Scientist: The target is a phage tail assembly protein from an unclassified Shewanella, possibly just one domain of it: MSKNTVITLVNPIKRGDTEIKEITLTKPTAGHLRGLKTANVVELDFDSHKKLVPRLTDLTEAEFLSLDVEDVLTIQTEVAGFFVASKLSQLA

The starting binder is a nanobody: DVQLVESGGGLVQPGGSLRLSCAASESIASIFSMAWYRQGPGEQRELVAVIIGPDRTLYADSVKGRFTISRDNAKNMVYLLMSNLRPEDTAVYYCNRFLGEPWGQGTQVTVSS

Co-folded model of the target and the binder:
Amino acid sequence: MSKNTVITLVNPIKRGDTEIKEITLTKPTAGHLRGLKTANVVELDFDSHKKLVPRLTDLTEAEFLSLDVEDVLTIQTEVAGFFVASKLSQLA
Amino acid sequence: DVQLVESGGGLVQPGGSLRLSCAASESIASIFSMAWYRQGPGEQRELVAVIIGPDRTLYADSVKGRFTISRDNAKNMVYLLMSNLRPEDTAVYYCNRFLGEPWGQGTQVTVSS
């Protein structure tokens, strides 16, 4: 089973008649990294995360770009954390 | 590029504690991921601890619960507090950004058996 991480937004955003208060972040696979460099992801390169986050969530790029920077940083840090954790656990 | 100088190593008894320091020649505030690595005799260098941003930390299973990484961006310092040290923690310890190069001289930690 895939393990998902739920991130609660400090500043919810609107989607039509509803609010997005939480996002579900899927653990990245090799397919999600297509066209991206891991080094850029772990250093929070914005263009890399702009492409990657819509692949790992149900957010569109436009929705990602509409988030307050505090919430963007939280999401970016969680995404980078998957790669750091994988490196630390190099048993596979 | 940024020069990193490790210090604080030494000889310690099993169960003892040490605090390693990493002094940067330039500001590290813009470097999101700083890390400590170690290399034991005849071994490959391995990642031990990472700090992402101001306070997100992750550790290798072998040191979890015993080691604490921290950073002080105002002082351009990264620290590794090591407690309950074991003989297998004996290594040269290196500070760097995560996946960074080049490497400094490191600081030797020896846990006597």
């Amino acid at each position: 089973m895939s393990k998902n991480t739920v991130i609660t937004l400090v500043n919810p955003i609107k989607r039509g008649d509803t609010e997005i208060k939480e996002i579900t972040l899927t653990k990245p696979t090799a397919g999600h990294l297509r066209g991206l460099k891991t080094a850029n992801v772990v250093e929070l390169d914005f263009d890399s995360h702009k492409k990657l986050v819509p692949r790992l969530t149900d957010l569109t790029e436009a929705e990602f770009l509409s988030l307050d920077v505090e919430d963007v940083l939280t999401i970016q840090t969680e995404v980078a954390g998957f790669f750091v954790a994988s490196k630390l656990s190099q048993l596979a | 590029d940024v020069q990193l100088v490790e210090s604080g190593g030494g000889l310690v008894q099993p169960g003892g504690s040490l605090r390693l320091s990493c002094a940067a020649s330039e500001s590290i505030a813009s470097i999101f991921s700083m890390a400590w690595y170690r290399q034991g005799p005849g071994e490959q260098r391995e990642l031990v601890a990472v700090i992402i941003g101001p306070d997100r930390t992750l550790y290798a299973d072998s040191v979890k619960g015993r080691f604490t990484i921290s950073r002080d961006n105002a002082k351009n310092m990264v620290y590794l507090l090591m407690s309950n040290l074991r003989p297998e923690d004996t290594a040269v310890y290196y500070c760097n950004r995560f996946l960074g190069e080049p490497w400094g001289q490191g600081t030797q930690v020896t846990v006597s058996s």

Where do they meet?

Colleague: On a largely helical surface. Numbering sequentially along each chain, with no antibody scheme, the binder's CDR1 meets target Val42 and Leu44, its CDR2 lies along Thr77, Glu78, Val84 and Ala85, and its CDR3 reaches Val42, Val84 and Lys87. Framework Leu47 rests on target Lys87 and Leu88. All structures and effects on binding here are computed, with nothing measured.

Scientist: Each variant is compared with the best design so far, the parent. What about tyrosine 59 to phenylalanine, in the binder's CDR2, where the tyrosine only grazes target Leu88?

Colleague: The score is about level, so the parent stays. Phe59 grazes Leu88 too, suggesting that the hydroxyl contributes little.

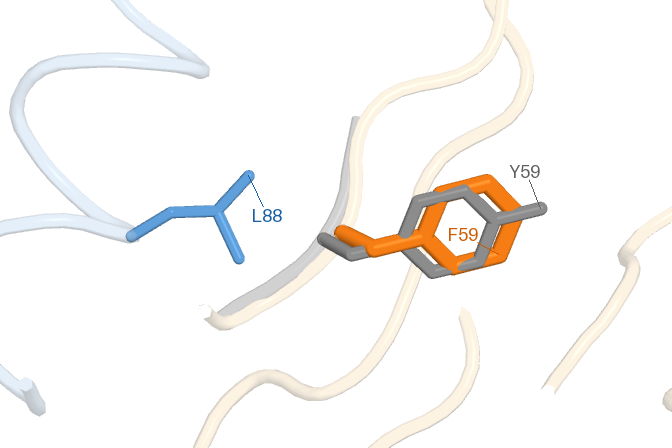
Tyrosine 59 to phenylalanine near target Leu88, with the old side chain gray, the new one orange and target residues blue. Throughout, dashed lines are the polar contacts of just the one model drawn; the text counts only contacts that most of the models share.

Scientist: Next door, Leu58 packs against target Val84 and Ala85. What does leucine 58 to tyrosine do?

Colleague: It outperforms the parent by a wide margin in silico and is carried forward. Tyr58 lies on Gly81 and Val84. Glycine leaves a helix surface exposed, which probably suits a flat ring. Elsewhere, binder Ser33 trades its hydrogen bond to the Val42 backbone for bonds to Glu43, and binder Phe98 gains Phe83, while Ile52 leaves Val84.

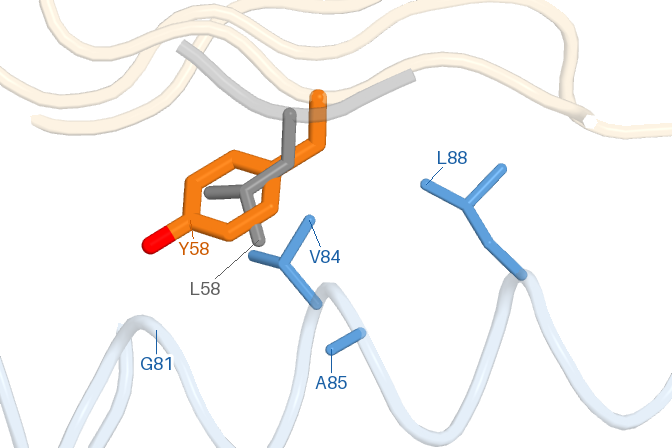
Leucine 58 to tyrosine, with target Gly81, Val84, Ala85 and Leu88.

Scientist: In CDR3, Phe98 now touches target Val42, Phe83, Val84 and Lys87. And phenylalanine 98 to valine?

Colleague: That is expected to reduce affinity sharply. Val98 keeps only Val42, apparently too short to span the hydrophobic patch, and binder Ser33 loses its bonds to Glu43.

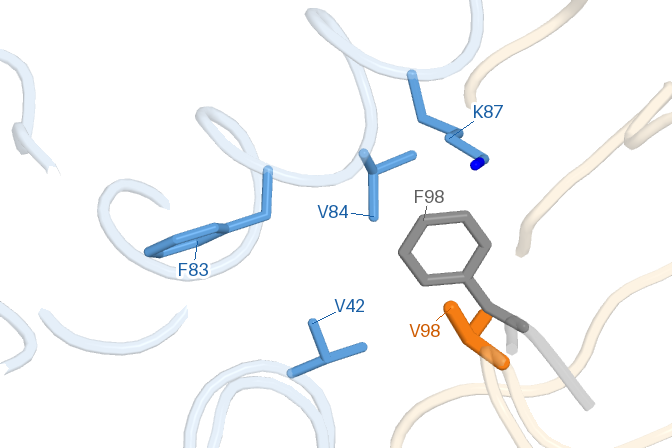
Phenylalanine 98 to valine, with target Val42, Phe83, Val84 and Lys87.

Scientist: How about tyrosine 58 to arginine, replacing the ring on target Gly81 and Val84?

Colleague: It is far inferior by the score. No reliable pose emerges, so I can only infer that a flexible, charged side chain suits this nonpolar spot poorly.

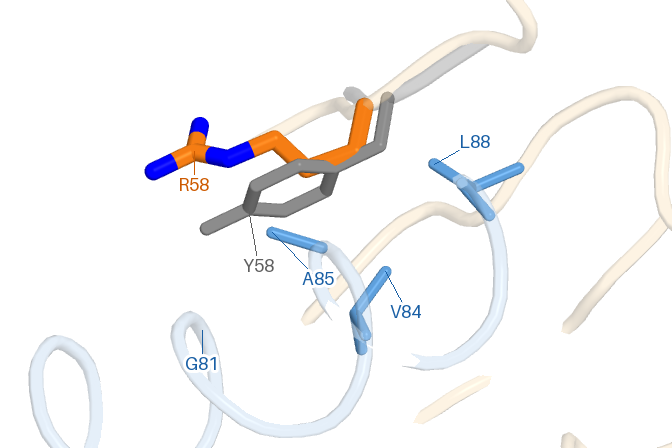
Tyrosine 58 to arginine, with target Gly81, Val84, Ala85 and Leu88.

Scientist: Arg56, in CDR2, leans on target Thr77 and forms a salt bridge with Glu78. What happens with arginine 56 to tyrosine?

Colleague: The variant underperforms heavily in silico. Tyr56 touches both residues and hydrogen-bonds to Glu78, but a neutral hydroxyl probably cannot replace the charge pairing.

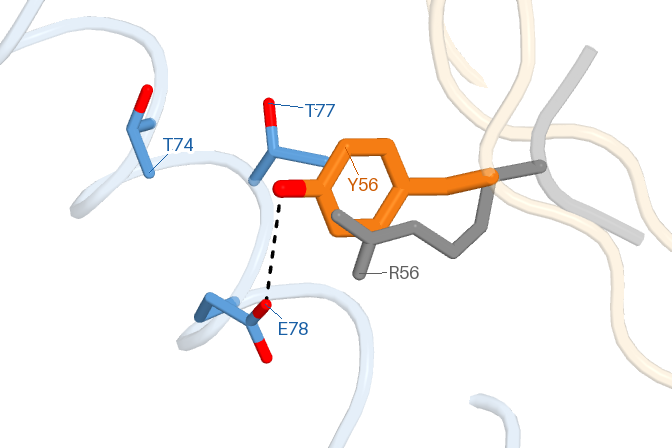
Arginine 56 to tyrosine, with target Thr74, Thr77 and Glu78.

Scientist: In CDR1, Ser30 just brushes target Glu43. What of serine 30 to arginine?

Colleague: Predicted affinity is essentially unchanged, and the parent stays. Arg30 also only brushes Glu43. An opposite charge nearby does not guarantee a salt bridge.

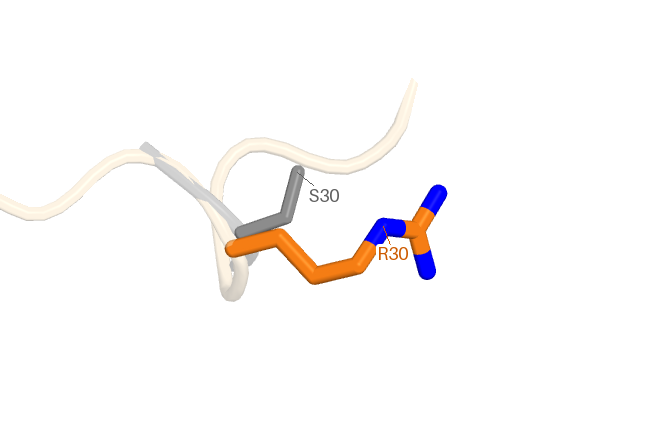
Serine 30 to arginine, with no target residue close enough to be drawn.

Scientist: Phe32, in the same loop, contacts target Glu43, Leu44 and Thr77, and its backbone hydrogen-bonds to Glu43. How does phenylalanine 32 to serine fare?

Colleague: It is inferior by the score. Ser32 keeps the Glu43 and Leu44 contacts and adds a bond to the Val42 backbone, but loses Thr77. Binder Ser33 also switches from Glu43 to that backbone, so the hydroxyl may be disturbing the local bonding.

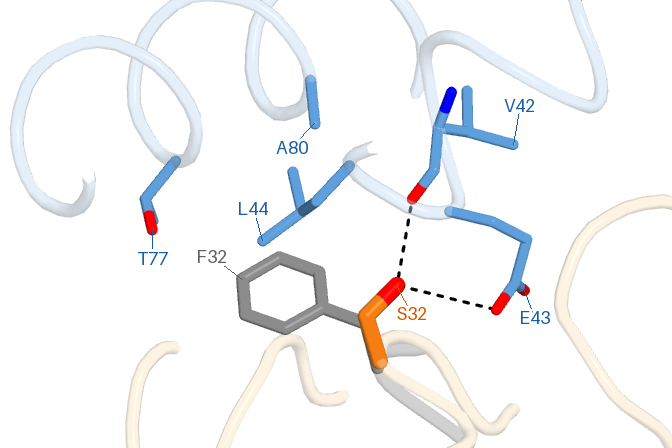
Phenylalanine 32 to serine, with target Val42, Glu43, Leu44, Thr77 and Ala80.

Scientist: Take phenylalanine 98 to leucine, at the ring spanning target Val42, Phe83, Val84 and Lys87.

Colleague: A large reduction in affinity is expected. Leu98, like valine, holds only Val42. Binder Leu47 picks up Leu91 and binder Leu99 picks up Ala39, without making up the loss. Hydrophobicity alone seems insufficient without the ring's breadth.

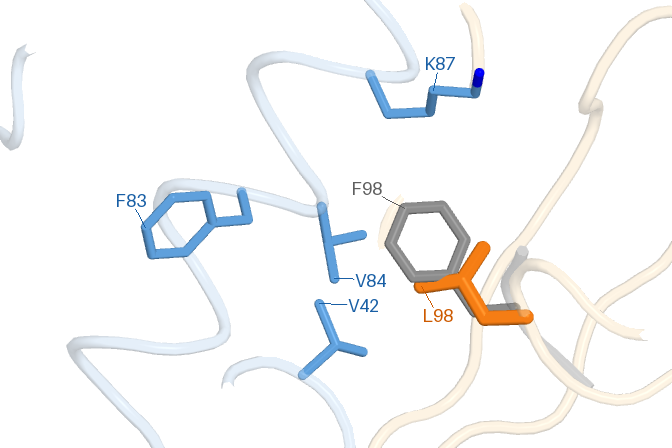
Phenylalanine 98 to leucine, with target Val42, Phe83, Val84 and Lys87.

Scientist: Ser33, in CDR1, hydrogen-bonds to target Glu43 through both backbone and side chain. What about serine 33 to glutamate?

Colleague: It underperforms the parent greatly in silico. Glu33 merely rests against Val42, and both it and binder Phe32 lose hold of Glu43. The likely cause is a larger, negative side chain placed beside another carboxylate.

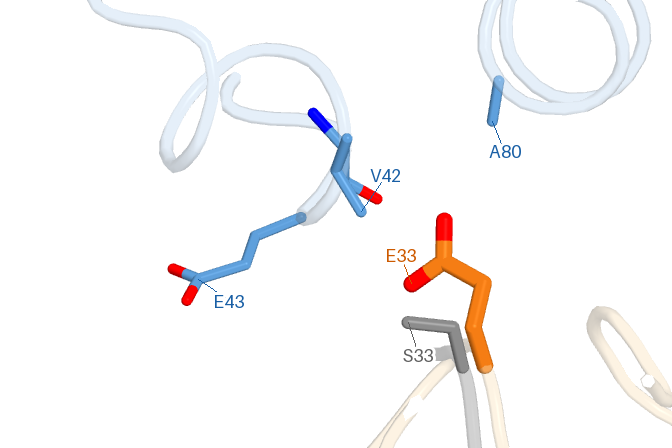
Serine 33 to glutamate, with target Val42, Glu43 and Ala80.

Scientist: And phenylalanine 32 to alanine, removing the ring by target Glu43, Leu44 and Thr77?

Colleague: The score is about the same, so Phe32 stays. Ala32 loses Thr77 but keeps the backbone bond and the packing on Glu43 and Leu44. The ring therefore looks dispensable. Binder Ser33 retains its backbone bond to Glu43 here, which may explain the difference from serine.

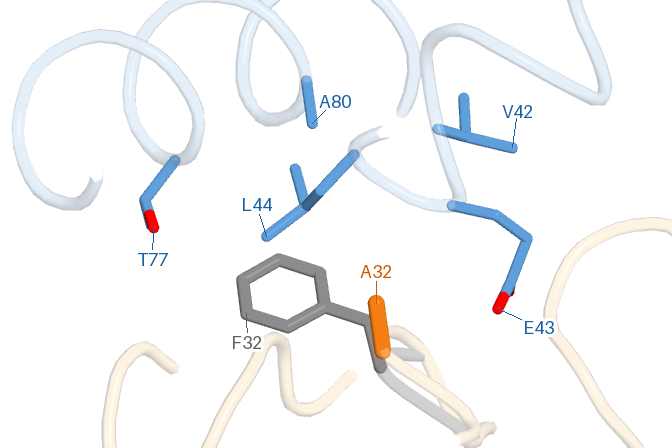
Phenylalanine 32 to alanine, with target Val42, Glu43, Leu44, Thr77 and Ala80.

Scientist: What does arginine 56 to glutamine do, where the arginine touches target Thr77 and pairs with Glu78?

Colleague: It is expected to reduce affinity. Gln56 hardly reaches Thr77, and the salt bridge is gone. Both neutral replacements fall behind, which points to the charge, though the contacts don't explain why tyrosine costs more.

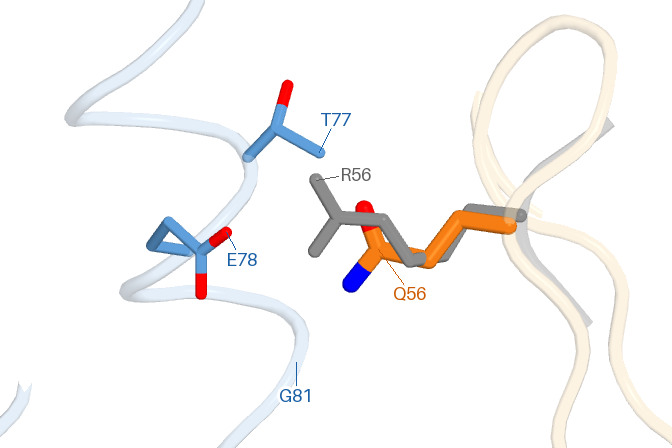
Arginine 56 to glutamine, with target Thr77, Glu78 and Gly81.

Scientist: Ile52, in CDR2, sits against target Ala80 in the parent. How about isoleucine 52 to tyrosine?

Colleague: This variant underperforms in silico. Tyr52 lands on Val84 and Leu88, and the pose shifts, taking binder Phe32 from Glu43 to Ala80, Gly81 and Val84. The ring is probably too bulky for the original arrangement.

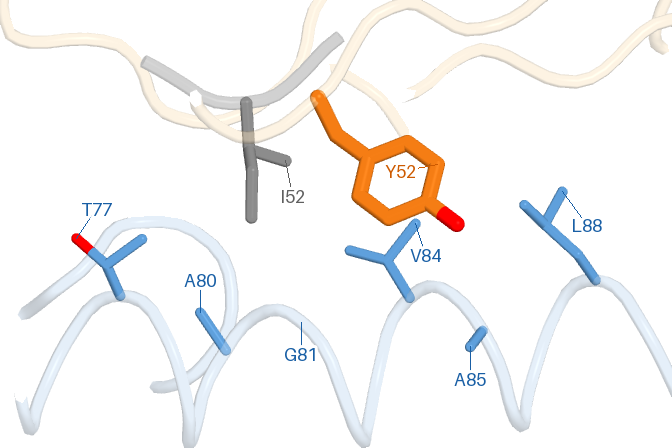
Isoleucine 52 to tyrosine, with target Thr77, Ala80, Gly81, Val84, Ala85 and Leu88.

Scientist: And isoleucine 52 to valine, at that same contact with target Ala80?

Colleague: By the score it is much inferior. Val52 loses Ala80 and scarcely meets Val84, while binder Ser33 drops a bond to Glu43. One carbon fewer seems to leave it short of the helix.

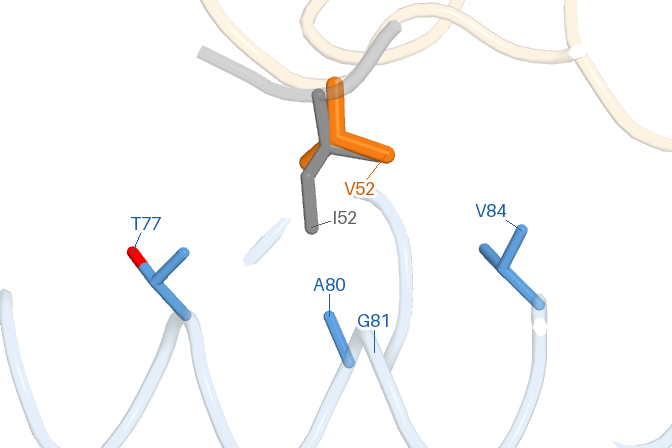
Isoleucine 52 to valine, with target Thr77, Ala80, Gly81 and Val84.

Scientist: What comes of phenylalanine 98 to alanine, given the ring's contacts with target Val42, Phe83, Val84 and Lys87?

Colleague: It underperforms severely in silico, with no dependable pose to inspect. Together with valine and leucine, this suggests that the ring anchors the interface.

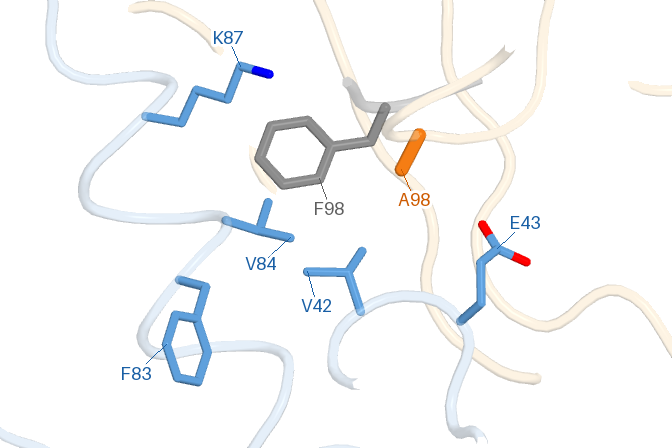
Phenylalanine 98 to alanine, with target Val42, Glu43, Phe83, Val84 and Lys87.

Scientist: Tyr58 covers target Gly81 and Val84. What about tyrosine 58 to methionine?

Colleague: Affinity is expected to fall. Met58 touches both and adds Ala85, but binder Ser33 returns from Glu43 to the Val42 backbone, as it was with leucine here. The rigid ring may seat the whole nanobody in a way aliphatic chains do not.

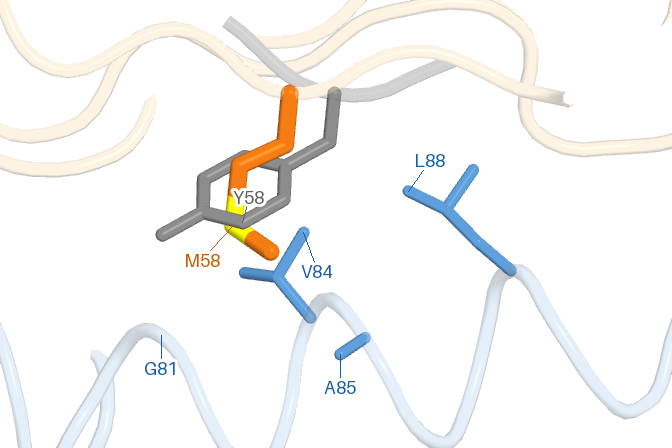
Tyrosine 58 to methionine, with target Gly81, Val84, Ala85 and Leu88.

Scientist: How does isoleucine 52 to methionine fare, where the isoleucine meets target Ala80?

Colleague: It is superior by the score and becomes the parent, alongside Tyr58. Met52 spreads over Thr77, Ala80, Gly81 and Val84, probably gaining reach without a ring's bulk. Binder Leu99 gains Val42, although Tyr58 loses Gly81 and Ser33 loses a bond to Glu43.

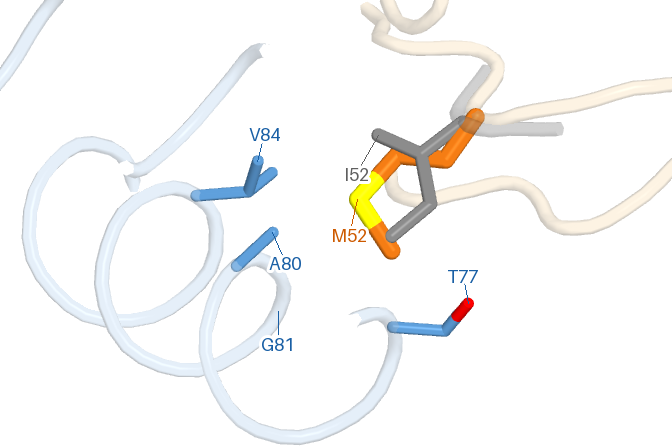
Isoleucine 52 to methionine, with target Thr77, Ala80, Gly81 and Val84.

Scientist: With Met52 on target Thr77, Ala80, Gly81 and Val84, what does methionine 52 to leucine do?

Colleague: It is expected to enhance affinity and is kept. Leu52 touches only Ala80 and Val84, and binder Leu99 leaves Val42, but Ser33 regains its bond to Glu43. Leucine may fit with less flexibility to give up. Like methionine, and unlike isoleucine or valine, it is unbranched at the beta carbon, which may help it approach the helix.

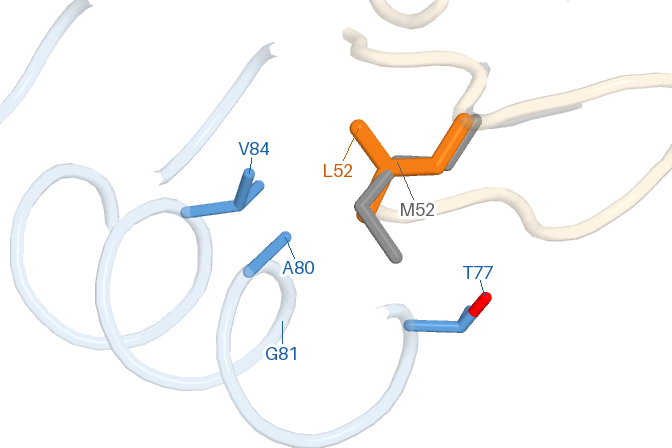
Methionine 52 to leucine, with target Thr77, Ala80, Gly81 and Val84.

Scientist: Which design is best overall?

Colleague: The one combining leucine 58 to tyrosine with leucine at position 52. It far outperforms the start in silico, and its interface is predicted with confidence: DVQLVESGGGLVQPGGSLRLSCAASESIASIFSMAWYRQGPGEQRELVAVILGPDRTYYADSVKGRFTISRDNAKNMVYLLMSNLRPEDTAVYYCNRFLGEPWGQGTQVTVSS

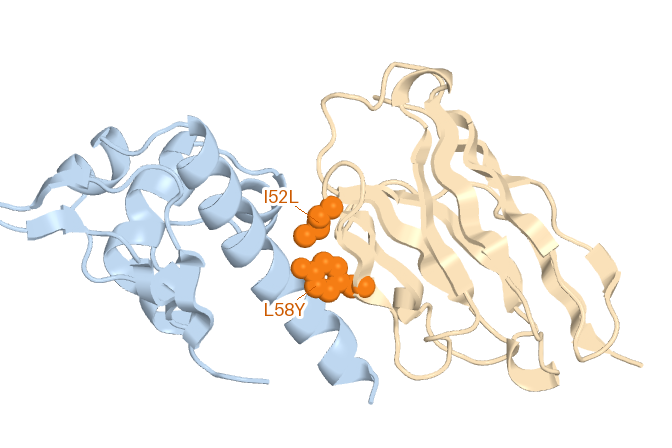
The whole final complex, with the target pale blue, the binder pale orange and side chains that differ from the start as orange spheres.

Scientist: So what does this target want from a binder?

Colleague: The predictions favor nonpolar cover around target Val84. That means phenylalanine at binder position 98, spanning Val42, Phe83, Val84 and Lys87; tyrosine at 58, over Gly81; and leucine, or failing that methionine, at 52, against Ala80. Binder Leu47, Val50 and Leu99 add packing, but are untested by substitution.

On the polar side, they favor arginine at 56 for target Glu78, and serine at 33, which joins the backbone of residue 32 in holding target Glu43. Position 32 tolerates alanine, and the changes at 30 and 59 matter little.

They disfavor smaller aliphatic residues at 98, arginine or aliphatic chains at 58, valine or tyrosine at 52, loss of the charge at 56, serine at 32 and glutamate at 33.